A helical minibinder for a bacterial acyl-CoA thioesterase

The binder covered a patch of a bacterial acyl-CoA thioesterase where helices bearing charged and hydrophobic side chains lay beside an exposed strand edge and a short loop. All structures and binding outcomes described here were computed, and none was measured experimentally.

Target sequence: MHSPIYRRSYRQLVPITVRWGDMDAYGHVNNAMYSRYFETARMKFFESVNIFKYKEGERQAPAIVSATINFRQQVQYPAELEAGIRCVKVGTKSFTVEHHLFRAGTDEVVADGTTVIAWVDYAVGKAVPLPEPLKEVLGSCSR

Starting binder, 89 residues: SNIALLFLFYAQFLAEFLHHLFDRYQEASGEEADEIFEQIEKNFKDFERALERAEALRGTEAYKQLKRRFKAYKKQLKRVRKEEKRRKQ

In silico complex, binder last:
């Protein structure tokens, strides 16, 4: 059986301050804003694994193939959240990250999901193996 | 094969990366700002090309959203270019 996800399951948590402008007409964080919060966390994760070092313009670069978001709780301004992201699967040509959004300082999950990133050679138009140094870093992070 | 779909996925990555680069530029100065500005210029051009290569998907909501982000980044880049000229004086 899989254990519940806890905030300490993540080595890094990205703080997210909910702004009044993030509310929809019903007084809760707009569902589209959860995507923006995870976007911020995803870019921080990419920095941490040096993915941008291996990008070569239009030749080889990552591609975001899919992203899922599950909405667990409504959030109202004011709120402080923490976004965790980690690699949970490393394939030959792709990897998968899992992300959770917690109420800051708690294990209360307000949203979660996954993103699949492929490594693509755009000159050929095909997915290609992850650069070996990136694959090594991702492997060490997936525990 | 659906090469347009691959370029749509690439455009999605570039949209997120440009957002990140613009945020970093706001916090940077000196040589770091110069380096980030060069990355913004290069990646904005790549974003434009990726959208051109994904044009067959122009009717999809995903493409339309990326096109809106492209237009917003185009305006933002004009402001950054003016700031770069002022910094270099």
């Amino acid at each position: 059986m899989h254990s519940p996800i806890y905030r300490r399951s993540y080595r890094q948590l990205v703080p997210i301050t909910v702004r009044w402008g993030d509310m929809d007409a019903y007084g809760h964080v707009n569902n589209a804003m959860y995507s923006r919060y995870f976007e911020t966390a995803r870019m921080k994760f990419f920095e941490s694994v040096n993915i941008f070092k291996y990008k070569e313009g239009e030749r080889q670069a990552p591609a975001i193939v899919s992203a899922t978001i599950n909405f667990r709780q409504q959030v109202q301004y004011p709120a402080e959240l923490e976004a965790g992201i980690r690699c949970v699967k490393v394939g030959t040509k792709s990897f998968t990250v899992e992300h959770h959004l917690f109420r800051a300082g708690t294990d209360e999950v307000v949203a979660d999901g996954t993103t699949v990133i492929a490594w693509v050679d755009y000159a050929v138009g095909k997915a290609v193996p992850l650069p070996e140094p990136l694959k090594e870093v991702l492997g060490s992070c997936s525990r | 094969s659906n090469i347009a779909l691959l370029f749509l996925f690439y455009a999605q990555f570039l949209a997120e990366f440009l957002h990140h680069l613009f945020d970093r530029y706001q916090e940077a100065s000196g040589e770091e700002a110069d380096e980030i500005f060069e990355q913004i210029e290069k990646n904005f051009k790549d974003f434009e090309r990726a959208l051109e290569r994904a044009e067959a998907l122009r009717g999809t909501e995903a493409y339309k959203q990326l096109k809106r982000r492209f237009k917003a980044y185009k305006k933002q880049l004009k402001r950054v270019r003016k700031e770069e000229k002022r910094r270099k004086q």

The binder's first helix made most of the contacts. Its F9 lay along target strand residues A63 to V65, its F13 sat among hydrophobic side chains, and its E16 and H19 faced target E39. Each variant was compared with the reference, meaning the best design up to that point. All swaps were in the binder.

The R69N variant was assessed against the starting design, and its predicted binding was judged far worse. R69, on the third helix, had formed a salt bridge with target E39, despite lying near the like charge of target R36. Short, neutral asparagine could not form that bridge, which may explain why no reliable bound arrangement emerged.

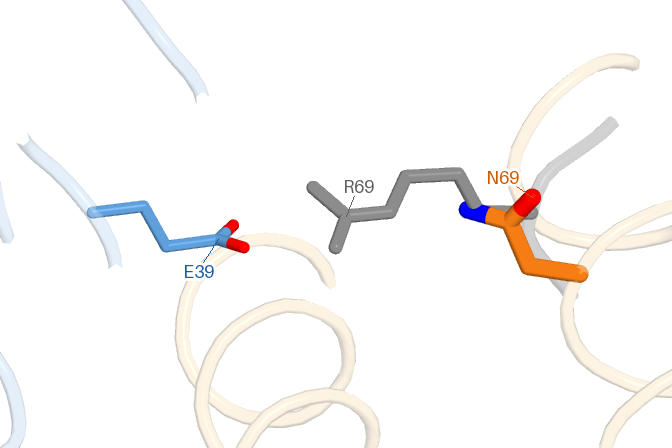
R69N beside target E39, with the old side chain gray, the new one orange and target residues blue. In every panel, a dashed line is a polar contact in that particular model; some don't hold up in repeat predictions, and the text doesn't count them.

With R49K in place, predicted binding stayed about level, and the reference was retained. On the second helix, R49 had paired with target E58, whereas lysine found no lasting partner. That salt bridge apparently contributed little.

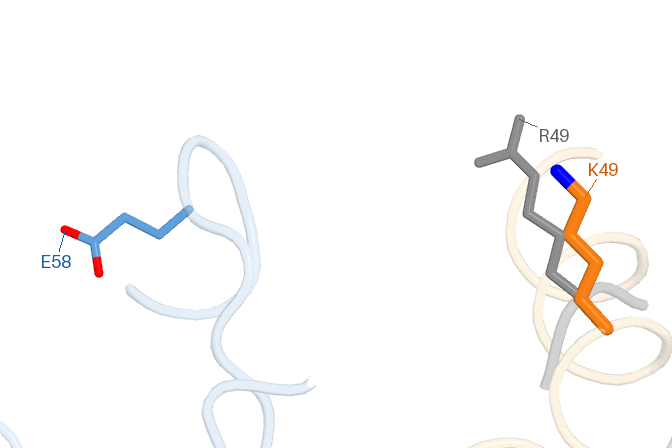
R49K beside target E58.

In terms of predicted binding, F13V made the binder inferior to the reference. The ring had nestled against target F46, F52, K55, P62 and I64. Valine was probably too small to fill this space, and the variant could not be placed with confidence.

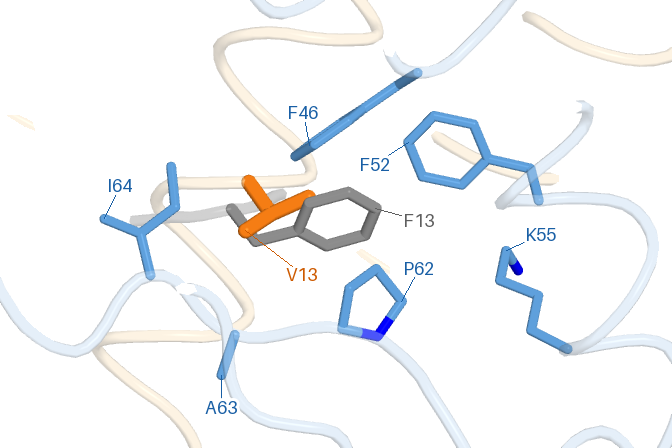
F13V among target F46, F52, K55 and P62 to I64.

The R69K variant was predicted to bind far less avidly than the reference, and its position on the target was uncertain. Lysine preserved the positive charge, so charge alone seemed insufficient. Pairing with target E39 may have required arginine's reach or its broad, hydrogen-bonding tip.

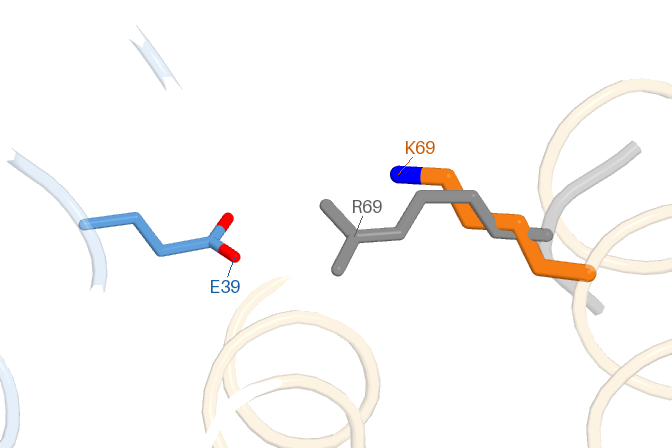
R69K beside target E39.

H19K was expected to lower affinity sharply. H19 had hydrogen-bonded to target E39, and although lysine could in principle pair with an acid, no convincing complex emerged. The compact ring perhaps fitted this spot better than a long, flexible chain.

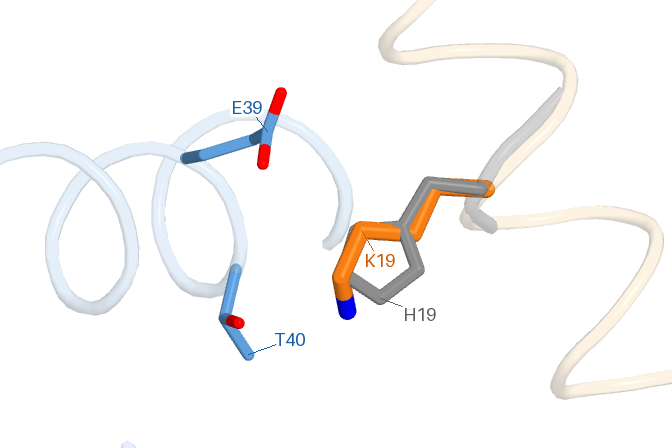
H19K near target E39 and T40, with the variant laid onto the earlier design's pose.

The variant combining F9L and H20Y was judged worse than the reference in predicted binding. F9 had rested on target A63, I64 and V65 and shared a backbone hydrogen bond with I64, while leucine lost that bond and only grazed A63 and I64. Farther along the first helix, Y20 kept histidine's contacts with target M43 and E47 and added K44. Binder Q12 and E16 lost touch with target I64, and binder Y10 reached target K55. Loosening at the strand was a plausible cause, though neither swap was tested alone.

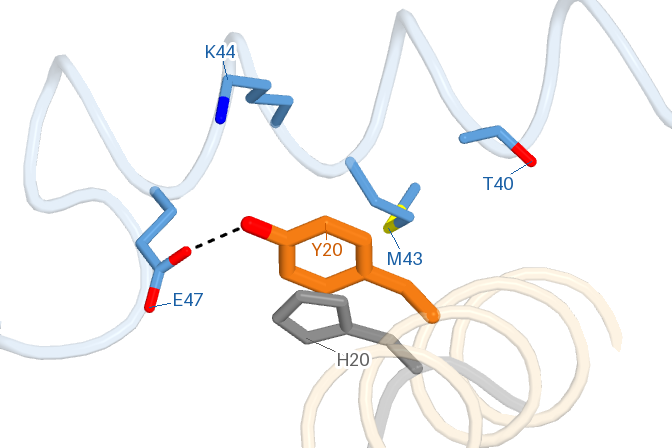
H20Y with target T40, M43, K44 and E47.

With Y10Q in the first helix, modelled binding held roughly steady, and the swap was not kept. Tyrosine had touched target A61 and Y122 and hydrogen-bonded to the backbone of target G57. Glutamine retained only the Y122 contact, suggesting that the others were dispensable.

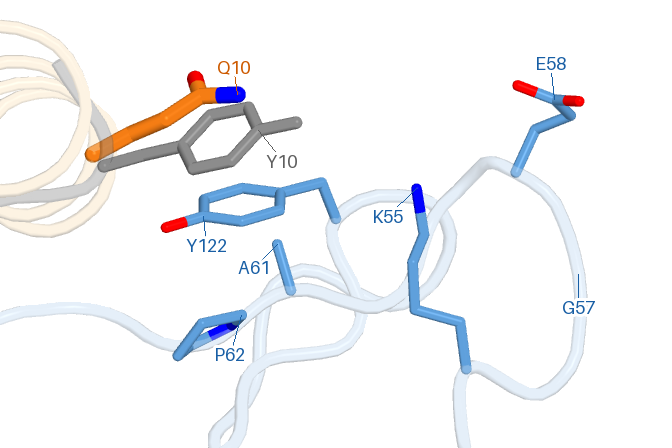
Y10Q with target residues including G57, A61 and Y122.

A62R made the binder far superior in predicted binding, and this variant became the reference. Alanine, on the third helix, had made no stable contact, whereas arginine hydrogen-bonded to the backbone of target I64 and V65. A strand edge offers unpaired carbonyl oxygens, and reaching them with a long donor probably explained the gain. Binder L6 also picked up target K126 and binder F7 target G125, while binder F13 and E16 drew away from target I64.

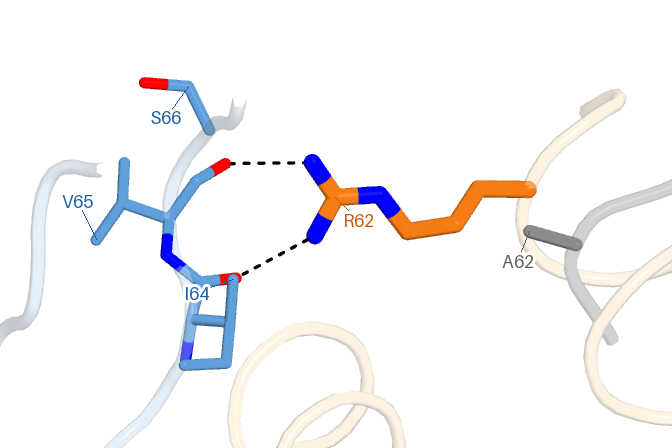
A62R beside target I64, V65 and S66.

Made again on this new reference, the F13V variant was predicted to bind far less avidly. Here the ring had touched target M43, F46, F52 and P62. Valine traded M43 and F46 for target A63 and I64, and binder F9 lost its backbone hydrogen bond to the strand. The new contacts seemed a poor substitute for a filled pocket.

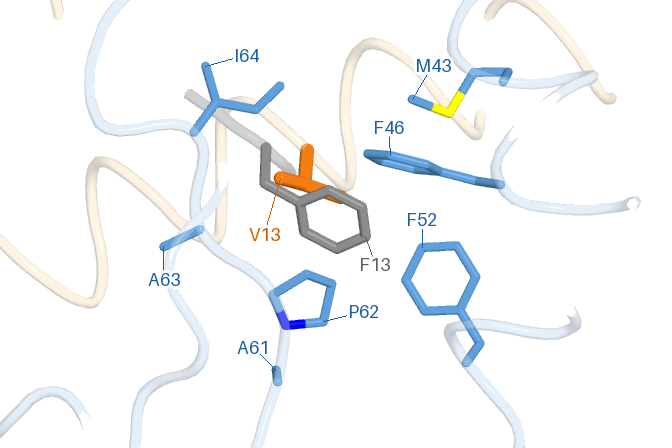
F13V among target M43, F46, F52 and A61 to I64.

R62E was expected to reduce affinity greatly. The hydrogen bonds to target I64 and V65 disappeared, as did the recently acquired contacts of binder L6 and F7. Charged glutamate cannot donate to carbonyl oxygens and, like alanine, found no steady partner, which supported the proposed role of arginine.

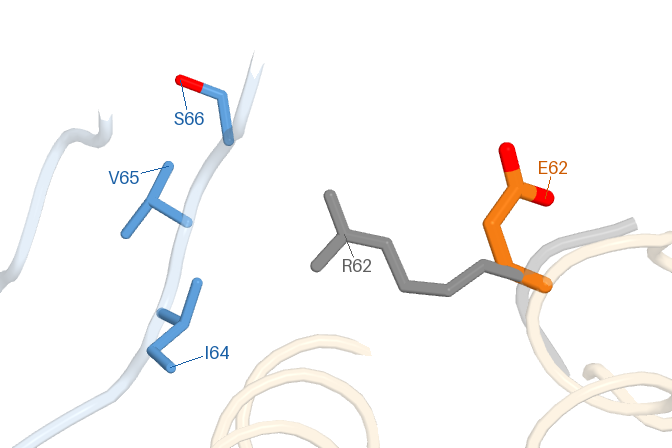
R62E beside target I64, V65 and S66.

The variant combining F9Y and H20Y was judged better in predicted binding, and both swaps were carried forward. Y9 preserved the packing on target A63 to V65 and the backbone bond to I64. Y20 again added target K44 while holding M43 and the hydrogen bond to E47. The contrast with the F9L pair suggested that position 9 needed a ring, but R62 had arrived in between, and neither tyrosine could be credited separately.

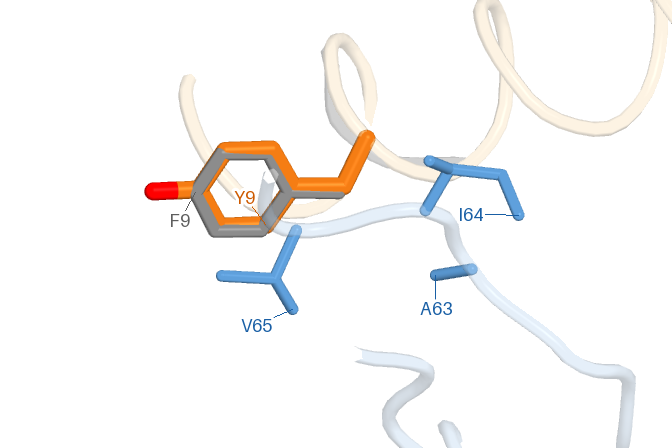
F9Y against target A63, I64 and V65.

With L6I in place, predicted binding rose, giving a new reference. Near the start of the first helix, leucine had lain against target G125 and K126. Isoleucine also reached target V120, and neighboring binder F7 gained target V124. Branching closer to the backbone presumably gave a snugger fit beside the loop.

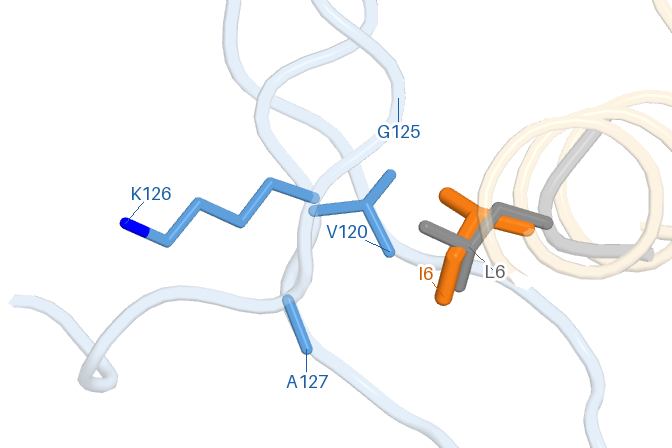
L6I with target V120, G125, K126 and A127.

I3E left the binder on par with the reference in predicted binding and was not adopted. At the tip of the first helix, both side chains merely brushed target V124 and G125, which probably explained the tolerance for such different chemistry.

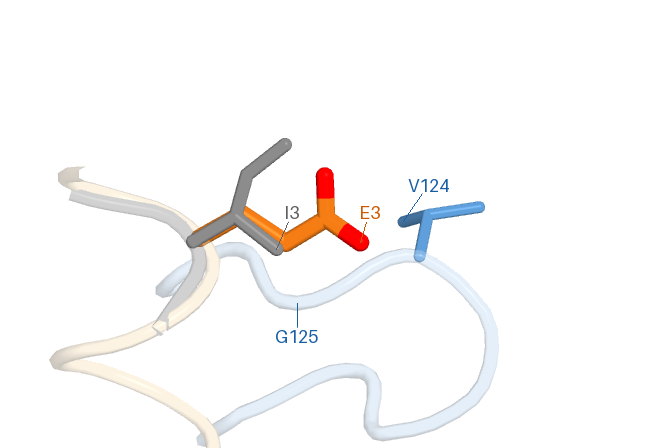
I3E near target V124 and G125.

The variant carrying F7V and E16R was predicted to bind far less avidly than the reference. F7 had covered target Y122, V124 and G125, but valine scarcely reached Y122. E16 had formed a salt bridge with target R42, whereas arginine paired with target E39 and lay near the positive target R36. The binder shifted, pulling its I6 off target V120 and K126 and its Y9 off target A63. Either the lost ring or the reversed charge, or both, could have been responsible.

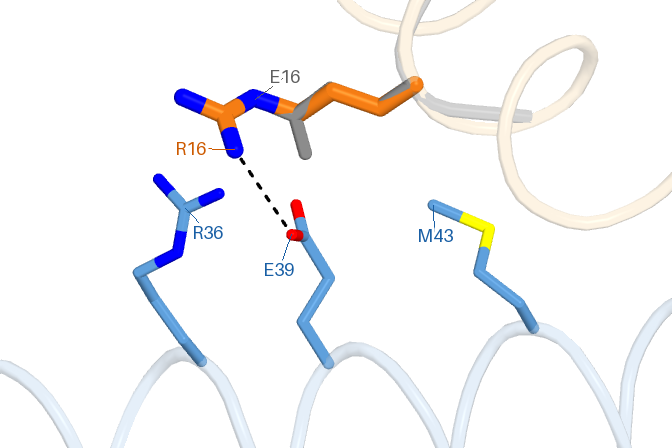
E16R with target R36, E39 and M43, with the old binder laid onto the new pose.

F17V was expected to leave affinity about intact, and the reference stood. This first-helix ring had touched target M43 and F52. Valine kept only M43, binder R24 lost its salt bridge to target E47, and binder E16 regained target I64. Bulk seemed much less important here than at position 13, one turn away.

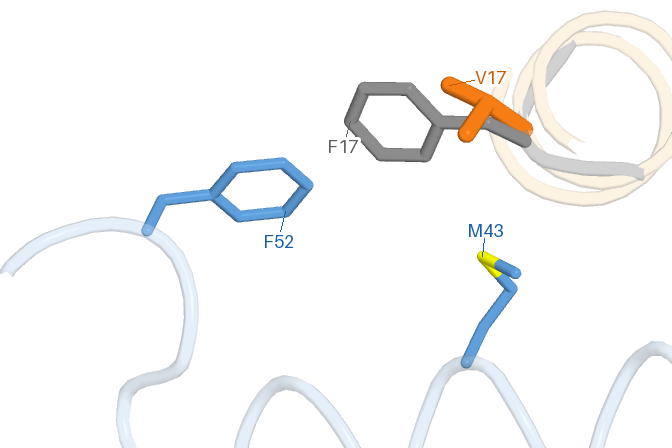
F17V beside target M43 and F52.

The K42E variant was judged about equivalent in predicted binding and was set aside. K42, on the second helix, had sat near the like charge of target K55. Glutamate removed that apparent repulsion but formed no stable pair in its place.

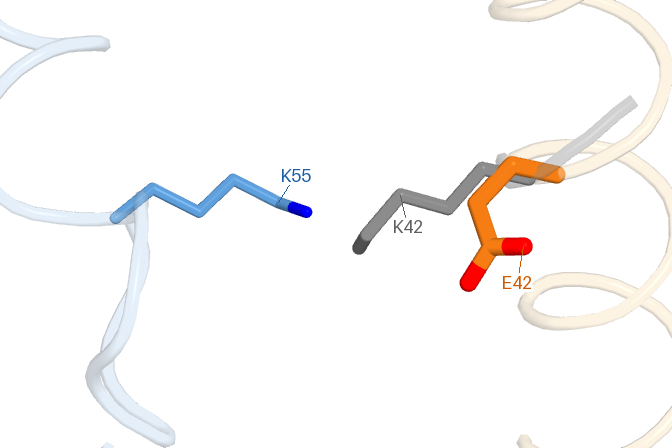
K42E near target K55.

With R24N in the first helix, computed binding stayed about level, leaving the reference unchanged. Asparagine gave up the salt bridge to target E47. Surface ion pairs compete with water, and this one presumably added little.

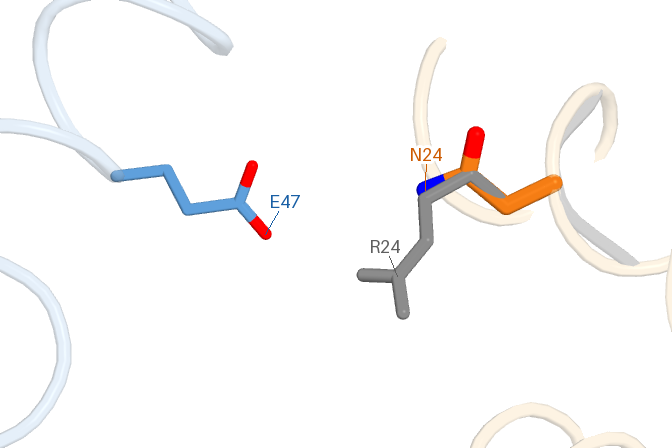
R24N near target E47.

Together, I3L and E16F made the binder far inferior in predicted binding, with no dependable placement on the target. I3 had only skimmed the target loop, while E16 had paired with target R42. Since position 3 had tolerated glutamate, a nonpolar ring among charges at position 16 was the likelier cause, although it was not tested alone.

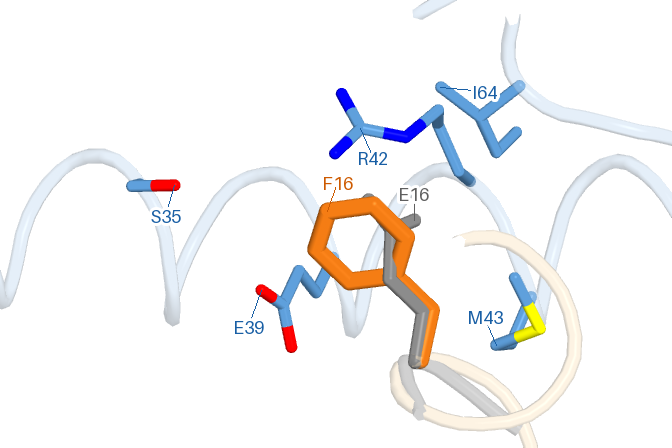
E16F with target S35, E39, R42, M43 and I64, with the variant laid onto the earlier design's pose.

The F13A variant was predicted to bind far less avidly than the reference and yielded no trustworthy complex. A methyl group replaced the ring that had spanned target M43, F46, F52 and P62, probably leaving the pocket underfilled, as with valine.

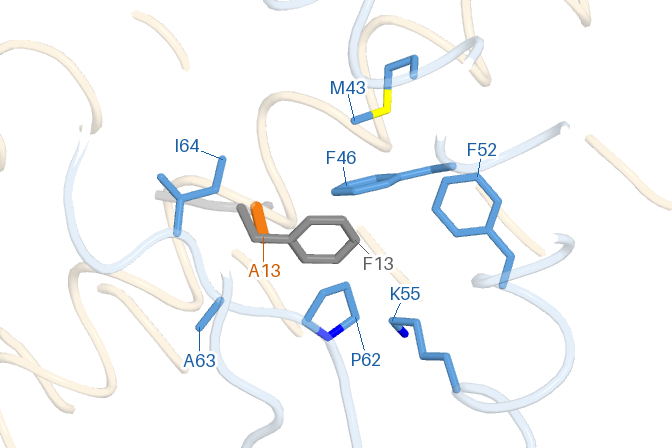
F13A among target M43, F46, F52, K55 and P62 to I64.

The best design overall carried L6I, F9Y, H20Y and A62R. Its interface was modelled with confidence, and its predicted binding was far better than that of the start.

Final sequence: SNIALIFLYYAQFLAEFLHYLFDRYQEASGEEADEIFEQIEKNFKDFERALERAEALRGTERYKQLKRRFKAYKKQLKRVRKEEKRRKQ

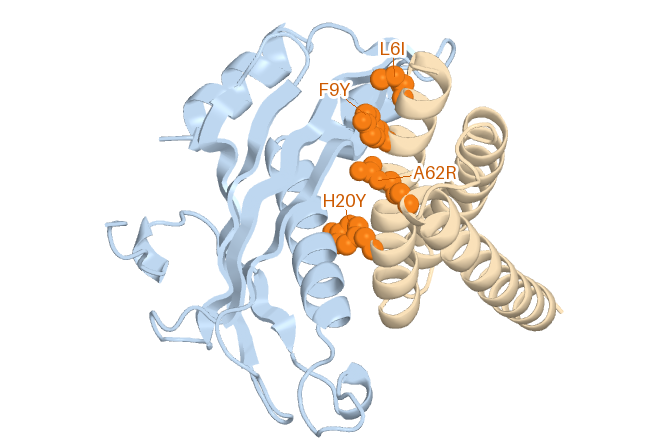
The final complex, with the target pale blue, the binder pale orange and side chains that differ from the start as orange spheres.

The predictions favored a binder that filled the target's hydrophobic pocket with F13 and held the strand edge with an aromatic ring at position 9 and hydrogen bonds from R62. They preferred isoleucine to leucine at position 6, and favored Y20 when it came with Y9. Facing target E39 and R42, they favored binder H19, R69 and probably E16, although the evidence for E16, like that for F7 on the target loop, came only from paired swaps.

They disfavored small side chains at binder position 13, alanine or glutamate at 62, lysine at 19 or 69, and asparagine at 69. The single swaps at positions 3, 10, 17, 24, 42 and 49 made little predicted difference, so these appeared to be the places where a design had the most freedom.